# Mutating a minibinder against a DNA polymerase beta-like domain

The target is the DNA polymerase beta-like N-terminal domain-containing protein from Sphingobacteriaceae.

Target sequence: MENKLISRTLRLLSQLLELHEENPFKIKSIAAAAFTIDKLPFKLADKAGELESVPGIGKSIASKVAELLQNGTLAEMQELLAATPEGIVEMLGIKGLGPKKIAIIWHELGIENVGELYYACNENRLIEAKGFGLKTQEEIKKINVRKKLYCSSNKRSILQNGLSMPSNKGRTR

Starting binder sequence: QKKKKELEEVKEYFEDYQNAYEVLIKQLEKEDDEESREYLKIFKETYKKFEKRFYKYLESARQ

The predicted pose of the binder on its target:
Amino acid sequence: MENKLISRTLRLLSQLLELHEENPFKIKSIAAAAFTIDKLPFKLADKAGELESVPGIGKSIASKVAELLQNGTLAEMQELLAATPEGIVEMLGIKGLGPKKIAIIWHELGIENVGELYYACNENRLIEAKGFGLKTQEEIKKINVRKKLYCSSNKRSILQNGLSMPSNKGRTR
Amino acid sequence: QKKKKELEEVKEYFEDYQNAYEVLIKQLEKEDDEESREYLKIFKETYKKFEKRFYKYLESARQ
């Protein structure tokens, strides 16, 4: 397993934890580890038996990396995916929408998919939430329209089946 | 106590963050370009803020 794949997996875990409003120290630690692992000058998988001795890899991160290398996924990540509406996970792919804003959209506004988000923007409901203004709401409306044009089967296949899946079949432009 | 276990988890996560930060800073210092200098500034400022949050959390957990 290459460092870039380990990093991407930990980054997704950090984003899911943030969507579920988990411990900020945990979220930050995992995000920092993901960035550090991507910059290591050696393949982390080659040190699977001694992860805690690797500079930049602490006890909690070492445990997660070991599970990922052994099983190809993380049980915690799969549980968070199962507990997250598919439409909310889809929003992670929208440029300009971070997990913190998506968590507000989900938990405070009760919005669970891109269609609902679009209608909420049309009803000016987003400007009532902290961190959302008229400019931000209009930008989200533009992004939502663009997002509806993308085939969602690629993202669903990746999120449901782990990290590799062919996705070119059945697409039409 | 439940508070004691949560406190130890937070300490462990902060230690993991410190470990990752130290490696990242050393790597960015080697790269010596303008982008790396900007990231260094951001990460050092972020670390200081998060360290302050951590010690405040420790104080509130002690009451």
């Amino acid at each position: 397993m290459e460092n870039k794949l380990i990093s991407r997996t930990l980054r997704l875990l950090s984003q899911l934890l943030e969507l579920h409003e988990e411990n900020p120290f945990k979220i930050k630690s995992i995000a920092a580890a993901a960035f550090t692992i991507d910059k290591l000058p050696f393949k982390l998988a080659d040190k699977a038996g001694e992860l805690e001795s690797v500079p930049g890899i602490g006890k909690s991160i070492a445990s997660k990396v070991a599970e990922l290398l052994q099983n190809g996924t993380l049980a915690e990540m799969q549980e968070l995916l199962a507990a997250t509406p598919e439409g909310i996970v889809e929003m992670l792919g929208i440029k300009g929408l971070g997990p913190k804003k998506i968590a507000i959209i989900w938990h405070e506004l009760g919005i669970e998919n891109v269609g609902e988000l679009y209608y909420a923007c049309n009803e000016n409901r987003l400007i009532e939430a902290k961190g959302f203004g008229l400019k931000t709401q209009e930008e989200i409306k533009k992004i939502n329209v663009r997002k509806k044009l993308y085939c969602s089967s690629n993202k669903r296949s990746i999120l449901q089946n782990g990290l590799s899946m062919p996705s070119n079949k059945g697409r039409t432009r | 106590q439940k508070k004691k276990k949560e406190l130890e988890e937070v300490k462990e996560y902060f230690e993991d963050y410190q470990n990752a930060y130290e490696v990242l800073i050393k790597q960015l210092e080697k790269e010596d370009d303008e982008e790396s200098r900007e990231y260094l500034k951001i990460f050092k400022e972020t670390y200081k803020k998060f360290e302050k949050r951590f010690y405040k959390y420790l104080e509130s957990a002690r009451q």

All structures and binding outcomes here come from computation, not measurement.

## Step 1

Mutating glutamate 12 to histidine, tyrosine 13 to tryptophan and glutamate 31 to aspartate will likely leave binding about the same. On the binder's first helix, the larger Trp13 reaches target Ile30, Ile61 and Lys64. However, His12 loses a hydrogen bond to target Ser60, and loop residue Asp31 loses a salt bridge to target Lys39, so gains and losses may cancel. The starting design remains the template, the best so far.

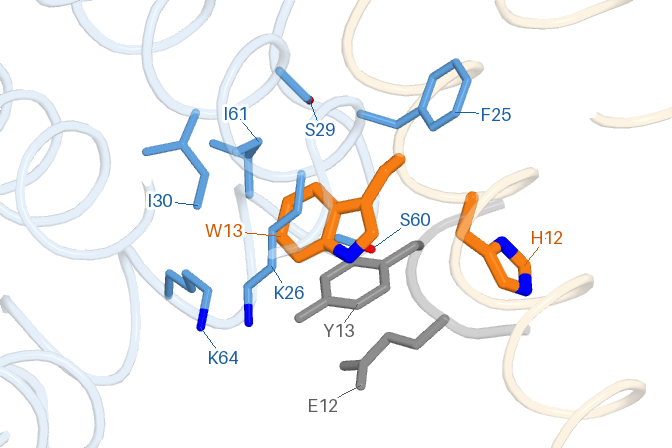
Tyrosine 13 to tryptophan and glutamate 12 to histidine, old side chains gray and new orange, with target Ile30, Ser60 and Ile61 in blue. In every panel, a dashed line is a polar contact in that particular model; the text counts only contacts that most of the models share.

## Step 2

With tyrosine 13 changed to phenylalanine, the design is predicted to be a roughly equivalent binder. The ring still lies against target Phe25 and Lys26, though contacts with target Ser29 and Ser60 disappear. The hydroxyl seems dispensable in this template, which stays unchanged.

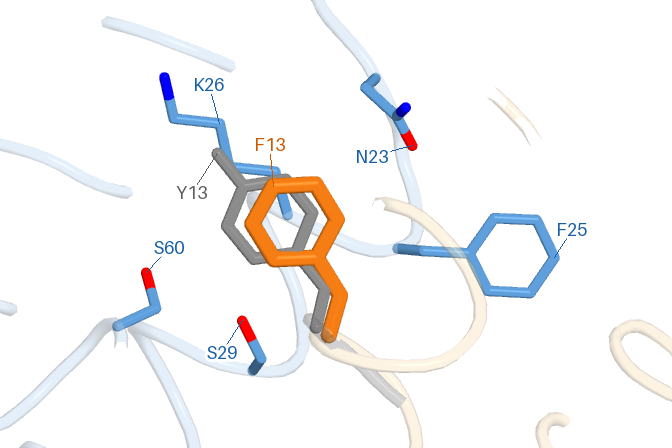
Tyrosine 13 to phenylalanine, beside target Phe25, Lys26 and Ser60.

## Step 3

Following mutation of tyrosine 17 to alanine, glutamate 31 to arginine and tyrosine 57 to histidine, the modelled complex is less stable. The binder cannot be placed reliably. Alanine removes a ring covering target Lys28, Ser29 and Ala32, arginine brings a like charge toward target Lys39, and histidine offers target Phe25 less surface. Any could contribute.

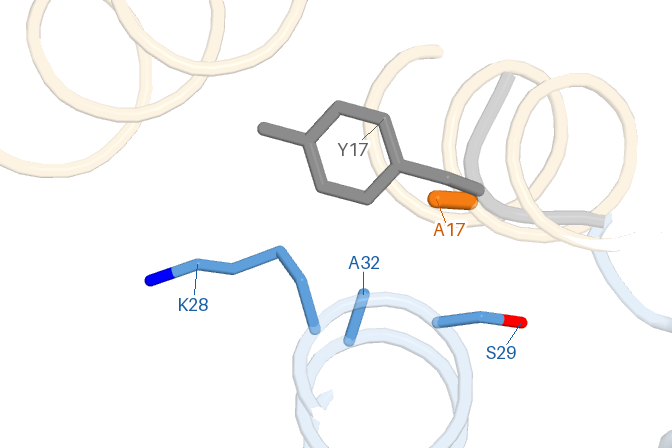
Tyrosine 17 to alanine, with target Lys28, Ser29 and Ala32.

## Step 4

With glutamate 12 changed to arginine, tyrosine 13 to leucine and phenylalanine 54 to tyrosine, the predicted grip is looser than before. No dependable arrangement emerges. Arginine may repel target Lys59, while the other mutations alter rings that rested on target Phe25.

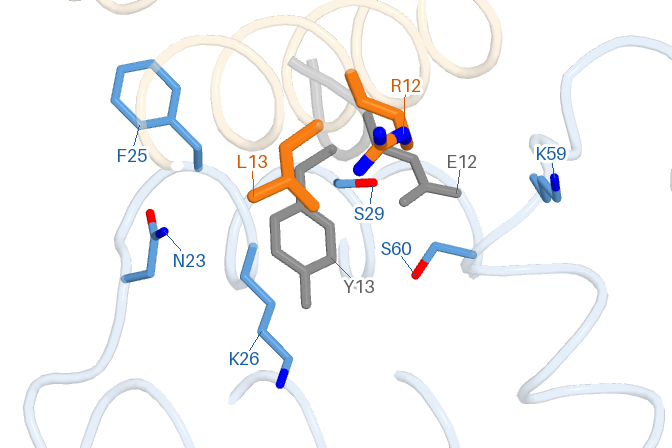
Tyrosine 13 to leucine and glutamate 12 to arginine, near target Phe25, Lys59 and Ser60.

## Step 5

The variant taking valine 10 to isoleucine, alanine 20 to methionine and phenylalanine 54 to methionine is predicted to bind worse. Its contacts are uncertain. Binder Ala20 sits against target Ala32, where methionine may not fit, and the other mutations both change partners of target Phe25.

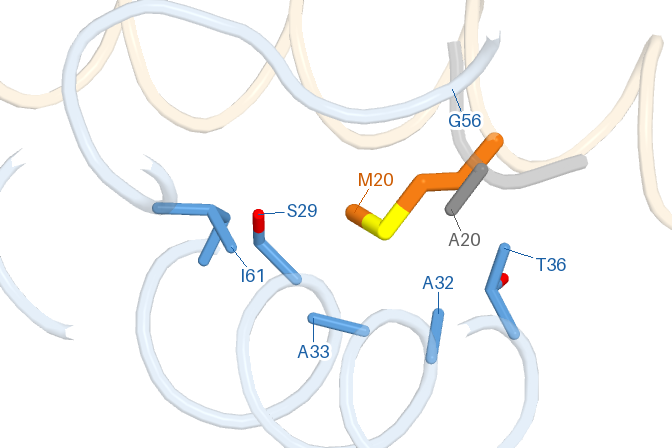
Alanine 20 to methionine, among target Ala32, Ala33 and Thr36.

## Step 6

If aspartate 16 is mutated to tyrosine, the design will likely bind far worse. Binder Asp16 hydrogen bonds to the backbone of target Lys59, Ser60 and Ile61, at the start of a helix, where exposed amide groups suit a carboxylate. Bulky, neutral tyrosine probably cannot cap that helix, and no convincing complex forms.

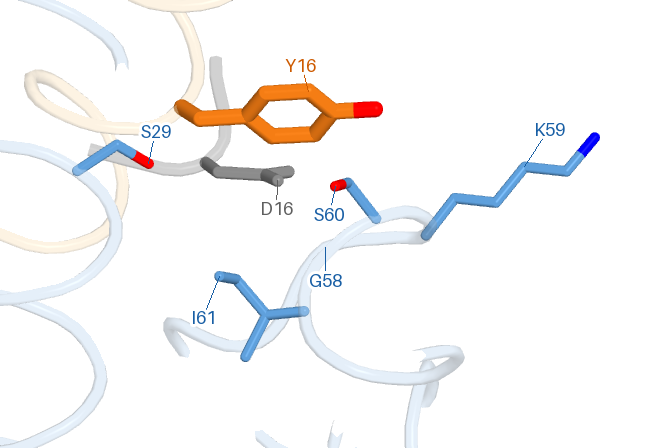
Aspartate 16 to tyrosine, facing target Lys59, Ser60 and Ile61.

## Step 7

Changing glutamate 12 to aspartate, tyrosine 13 to alanine and tyrosine 57 to leucine is expected to give an inferior binder. Its placement is unresolved. Two rings that met target Phe25 are gone, and the shorter acid may fall short of target Ser60.

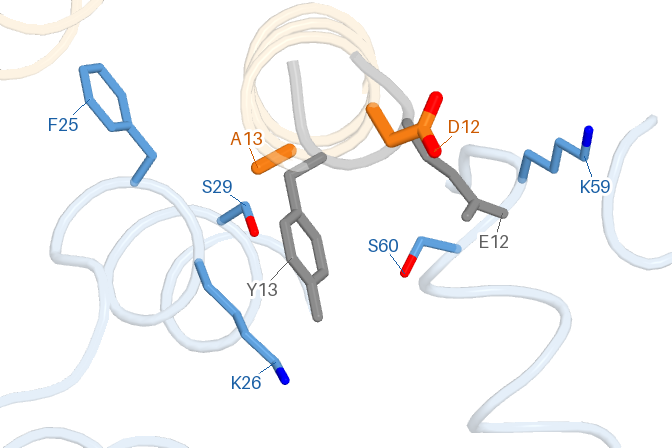
Tyrosine 13 to alanine and glutamate 12 to aspartate, near target Phe25, Lys59 and Ser60.

## Step 8

Following mutation of tyrosine 13 to glutamate, the computed complex is far less stable, with no well-defined binding mode. Since phenylalanine is tolerated, the patch around target Phe25 and Lys26 appears to prefer a ring to a negative charge, despite its lysine.

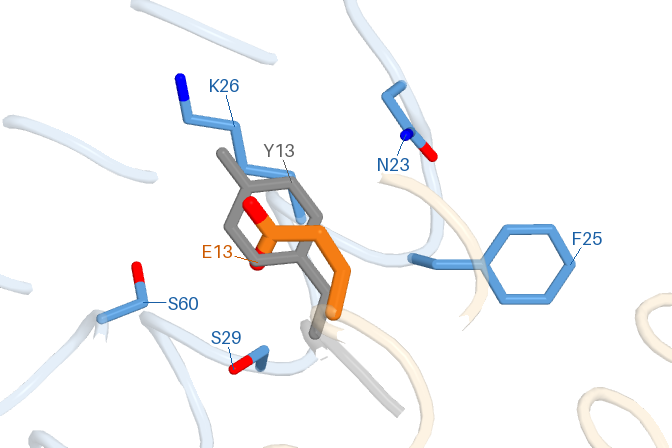
Tyrosine 13 to glutamate, beside target Phe25, Lys26 and Ser29.

## Step 9

The phenylalanine 43 to lysine variant has a tighter predicted grip. This second-helix position gives up its contact with target Phe35, which does not itself explain the gain. The benefit may be indirect: binder Glu12 gains a salt bridge to target Lys59, while binder Tyr13 leaves target Phe25, meets Ile30 and hydrogen bonds to Lys64. Lys43 joins the template.

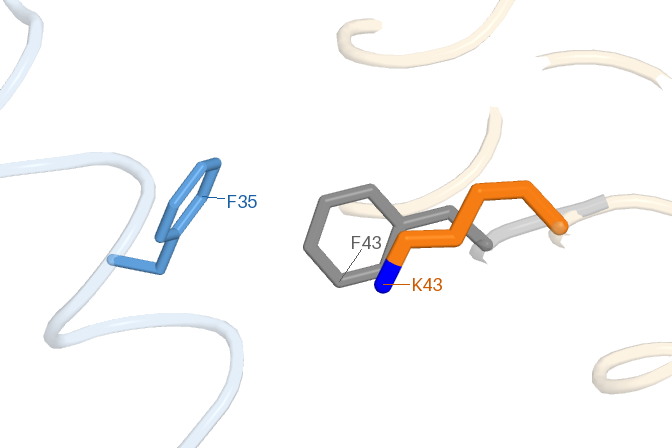
Phenylalanine 43 to lysine, with target Phe35.

## Step 10

The valine 23 to serine variant is predicted to bind better. Valine touched target loop residues Pro55 and Gly56, whereas serine touches only Pro55. A polar side chain may suit this exposed backbone, although no new bond appears at this step. Ser23 is carried forward.

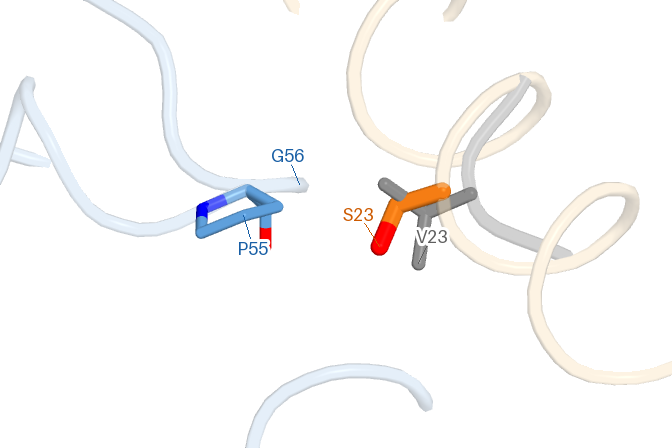
Valine 23 to serine, beside target Pro55 and Gly56.

## Step 11

Mutating tyrosine 13 to tryptophan, tyrosine 17 to serine and glutamine 27 to asparagine will likely weaken binding greatly. No trustworthy structure results. Binder Gln27 had no lasting target contact, so likelier causes are losing Tyr13's hydrogen bond to target Lys64 or Tyr17's cover over the target helix.

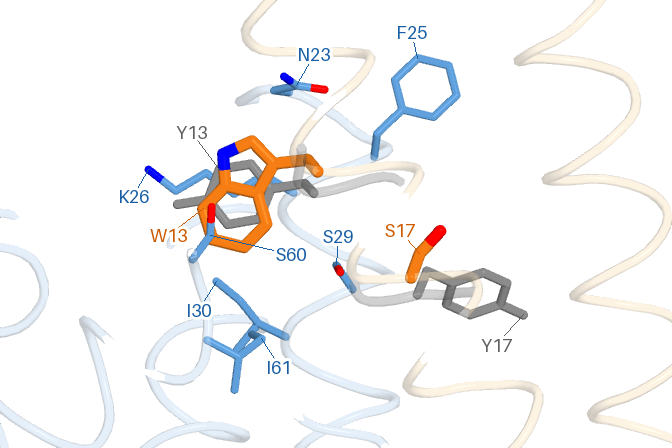
Tyrosine 13 to tryptophan and tyrosine 17 to serine, with target Phe25, Ser29 and Ile30.

## Step 12

With valine 10 changed to tyrosine, alanine 20 to proline and leucine 24 to arginine, the prediction is a far inferior binder of uncertain orientation. Proline may distort the binder's first helix, tyrosine may crowd target Asn23 and Phe25, and arginine adds positive charge near a lysine-rich surface.

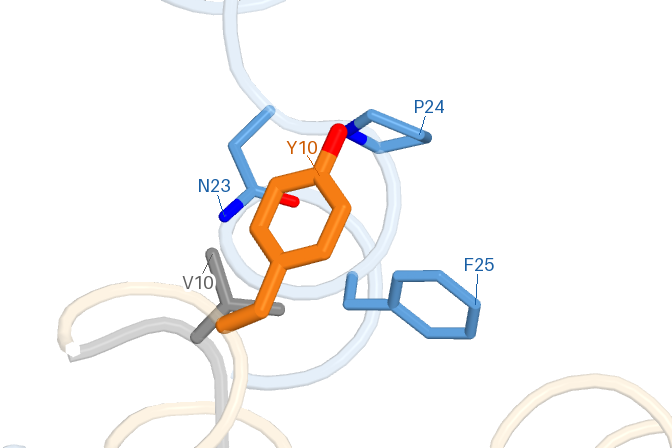
Valine 10 to tyrosine, near target Asn23, Pro24 and Phe25.

## Step 13

Following mutation of tyrosine 13 to tryptophan alone, the modelled complex is much less stable. The indole gains target Phe25 and Ile61 but loses the hydrogen bond and packing with Lys64. Binder Glu12 also loses its salt bridge to target Lys59. In this template, the added packing apparently fails to repay those losses.

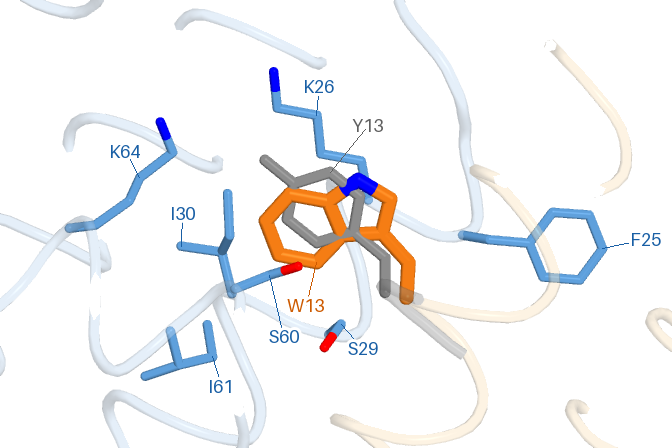
Tyrosine 13 to tryptophan, among target Phe25, Ile61 and Lys64.

## Step 14

The tyrosine 17 to glutamine variant's computed grip is far looser, and its position on the target is unclear. A flexible amide probably cannot replace the broad ring lying across target Lys28, Ser29 and Ala32. This agrees with the variants containing alanine or serine here.

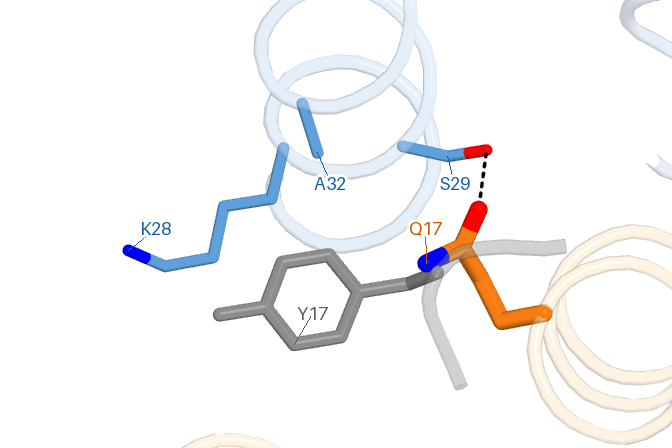
Tyrosine 17 to glutamine, with target Lys28, Ser29 and Ala32.

## Step 15

The phenylalanine 54 to tyrosine variant is predicted to bind far worse. Either ring reaches target Phe25 from the second helix, and binder Arg53 gains contact with target Pro24. The contacts do not explain the drop.

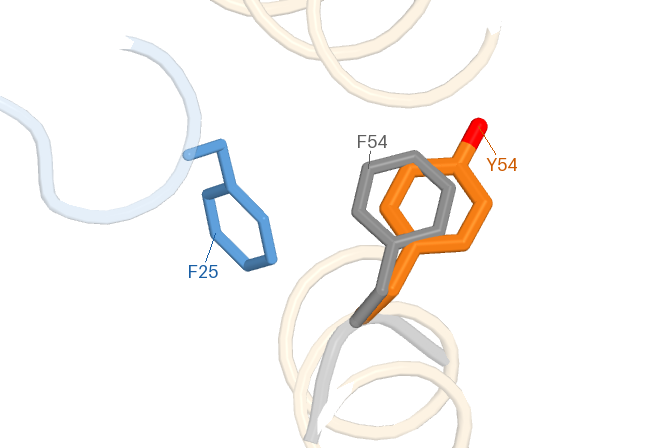
Phenylalanine 54 to tyrosine, beside target Phe25.

## Step 16

Mutating glutamate 6 to glutamine, valine 10 to alanine and aspartate 16 to glutamine will likely make binding much weaker. Binder Ala10 loses target Asn23, which Gln6 only grazes. Binder Gln16 bonds to the backbone of target Gly58 and Ile61, but no longer to Lys59 or Ser60. A poorer helix cap is a plausible cause, alongside the loss of binder Glu12's salt bridge.

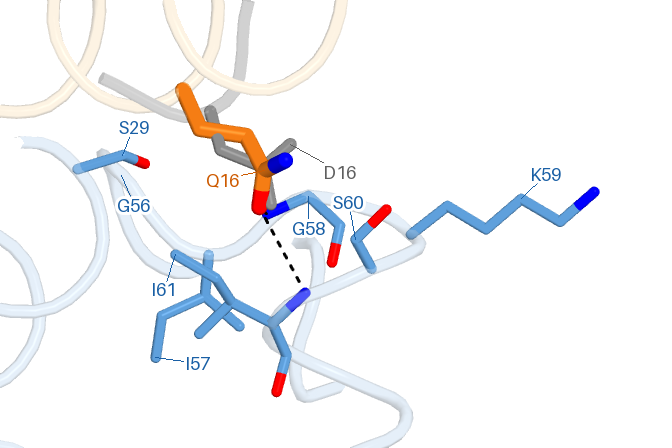
Aspartate 16 to glutamine, facing target Gly58, Lys59, Ser60 and Ile61.

## Step 17

With tyrosine 13 changed to tryptophan, leucine 24 to glycine and glutamine 27 to leucine, the design is expected to prove a superior binder. Trp13 adds target Phe25 and Ile61 and this time stays against Lys64, though without a hydrogen bond. Binder Leu24 only brushed target Phe35, whereas Gly24 makes a backbone hydrogen bond to target Thr36. Binder Leu27 adds contacts with target Lys39 and Leu40.

Glycine may let the helix settle closer while leucine extends the nonpolar interface. Given step 13, tryptophan's value seems to depend on its neighbours. All three mutations enter the template.

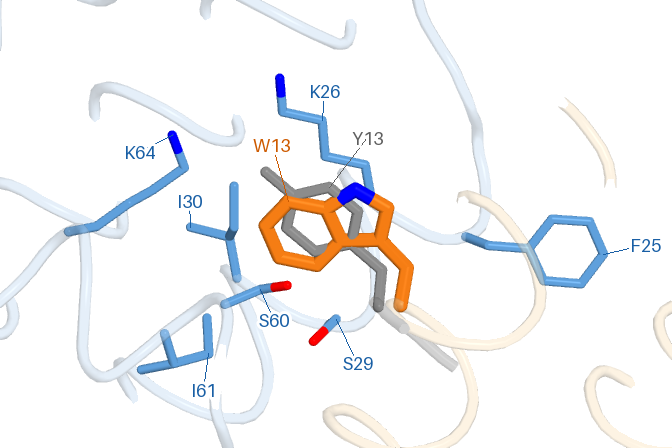
Tyrosine 13 to tryptophan, among target Phe25, Ile30, Ile61 and Lys64.

## Step 18

Following mutation of valine 10 to methionine, tyrosine 17 to threonine and phenylalanine 50 to leucine, the predicted complex is far less stable and has no reliable geometry. Binder Val10 and Phe50 both touched target Phe25, but step 14 makes the loss of Tyr17 the leading suspect.

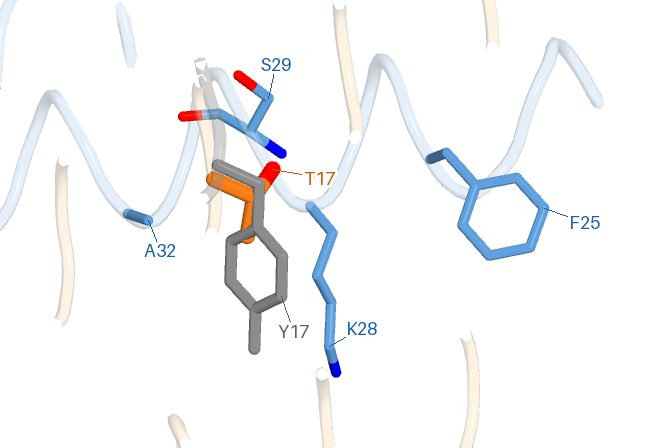
Tyrosine 17 to threonine, with target Lys28, Ser29 and Ala32.

## Step 19

With serine 23 changed to glutamine, phenylalanine 50 to leucine and phenylalanine 54 to tyrosine, the modelled grip is tighter than before. In the current template, Ser23 hydrogen bonds to the backbone of target Pro55. The longer glutamine trades that bond for packing across target Thr36, Pro55 and Gly56. Binder Leu50 keeps target Phe25 and Lys28 but releases Pro24, and binder Tyr54 stays on Phe25.

The smaller leucine might make room for the tyrosine disfavored in step 15, but these effects are not separated. All three mutations are kept.

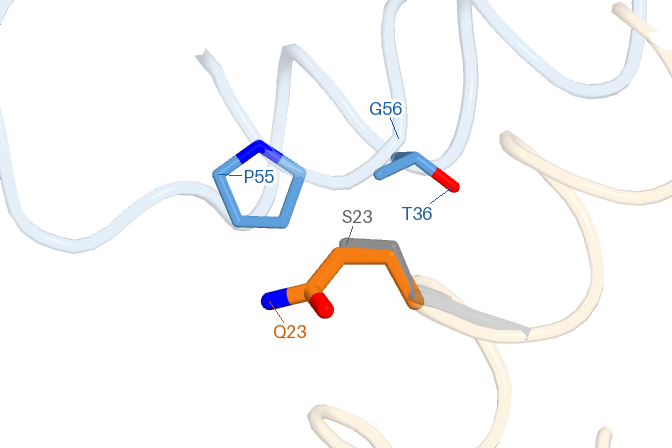
Serine 23 to glutamine, beside target Thr36, Pro55 and Gly56.

## The resulting design

The step 19 design is the best overall, with far better predicted binding than the start. It carries Trp13, Gln23, Gly24, Leu27, Lys43, Leu50 and Tyr54.

Final binder sequence: QKKKKELEEVKEWFEDYQNAYEQGIKLLEKEDDEESREYLKIKKETYKKLEKRYYKYLESARQ

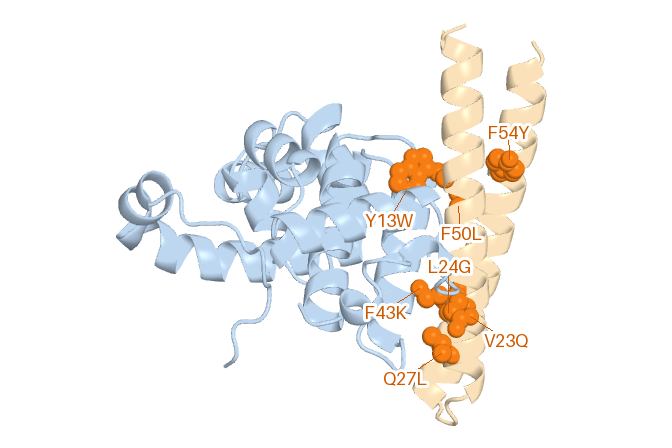
The whole final complex, target pale blue and binder pale orange, with side chains that differ from the start as orange spheres.

## What this target wants

The predictions favor an interface centred on binder positions 13, 16 and 17. Asp16 supplies a short carboxylate to cap the target helix beginning at Lys59, and Tyr17 lays a ring over target Lys28, Ser29 and Ala32. Every variant replacing either is predicted to bind worse. Position 13 favors an aromatic ring, with tryptophan part of an improvement only alongside tiny Gly24 and nonpolar Leu27.

Around this core, the favored binders keep a small alanine at 20, a polar serine or glutamine at 23, and lysine rather than phenylalanine at 43. Nonpolar or aromatic side chains at 10, 50 and 54 surround target Phe25, while glutamates at 12 and 31 meet target Ser60 and Lys39.

The predictions argue against removing the rings at 13 and 17 or the charge at 16. Less certainly, they disfavor bulk or proline at 20 and arginine facing target lysines. Trp13 and Tyr54 call for care: each sharply weakens predicted binding when introduced alone, yet both belong to the best combination.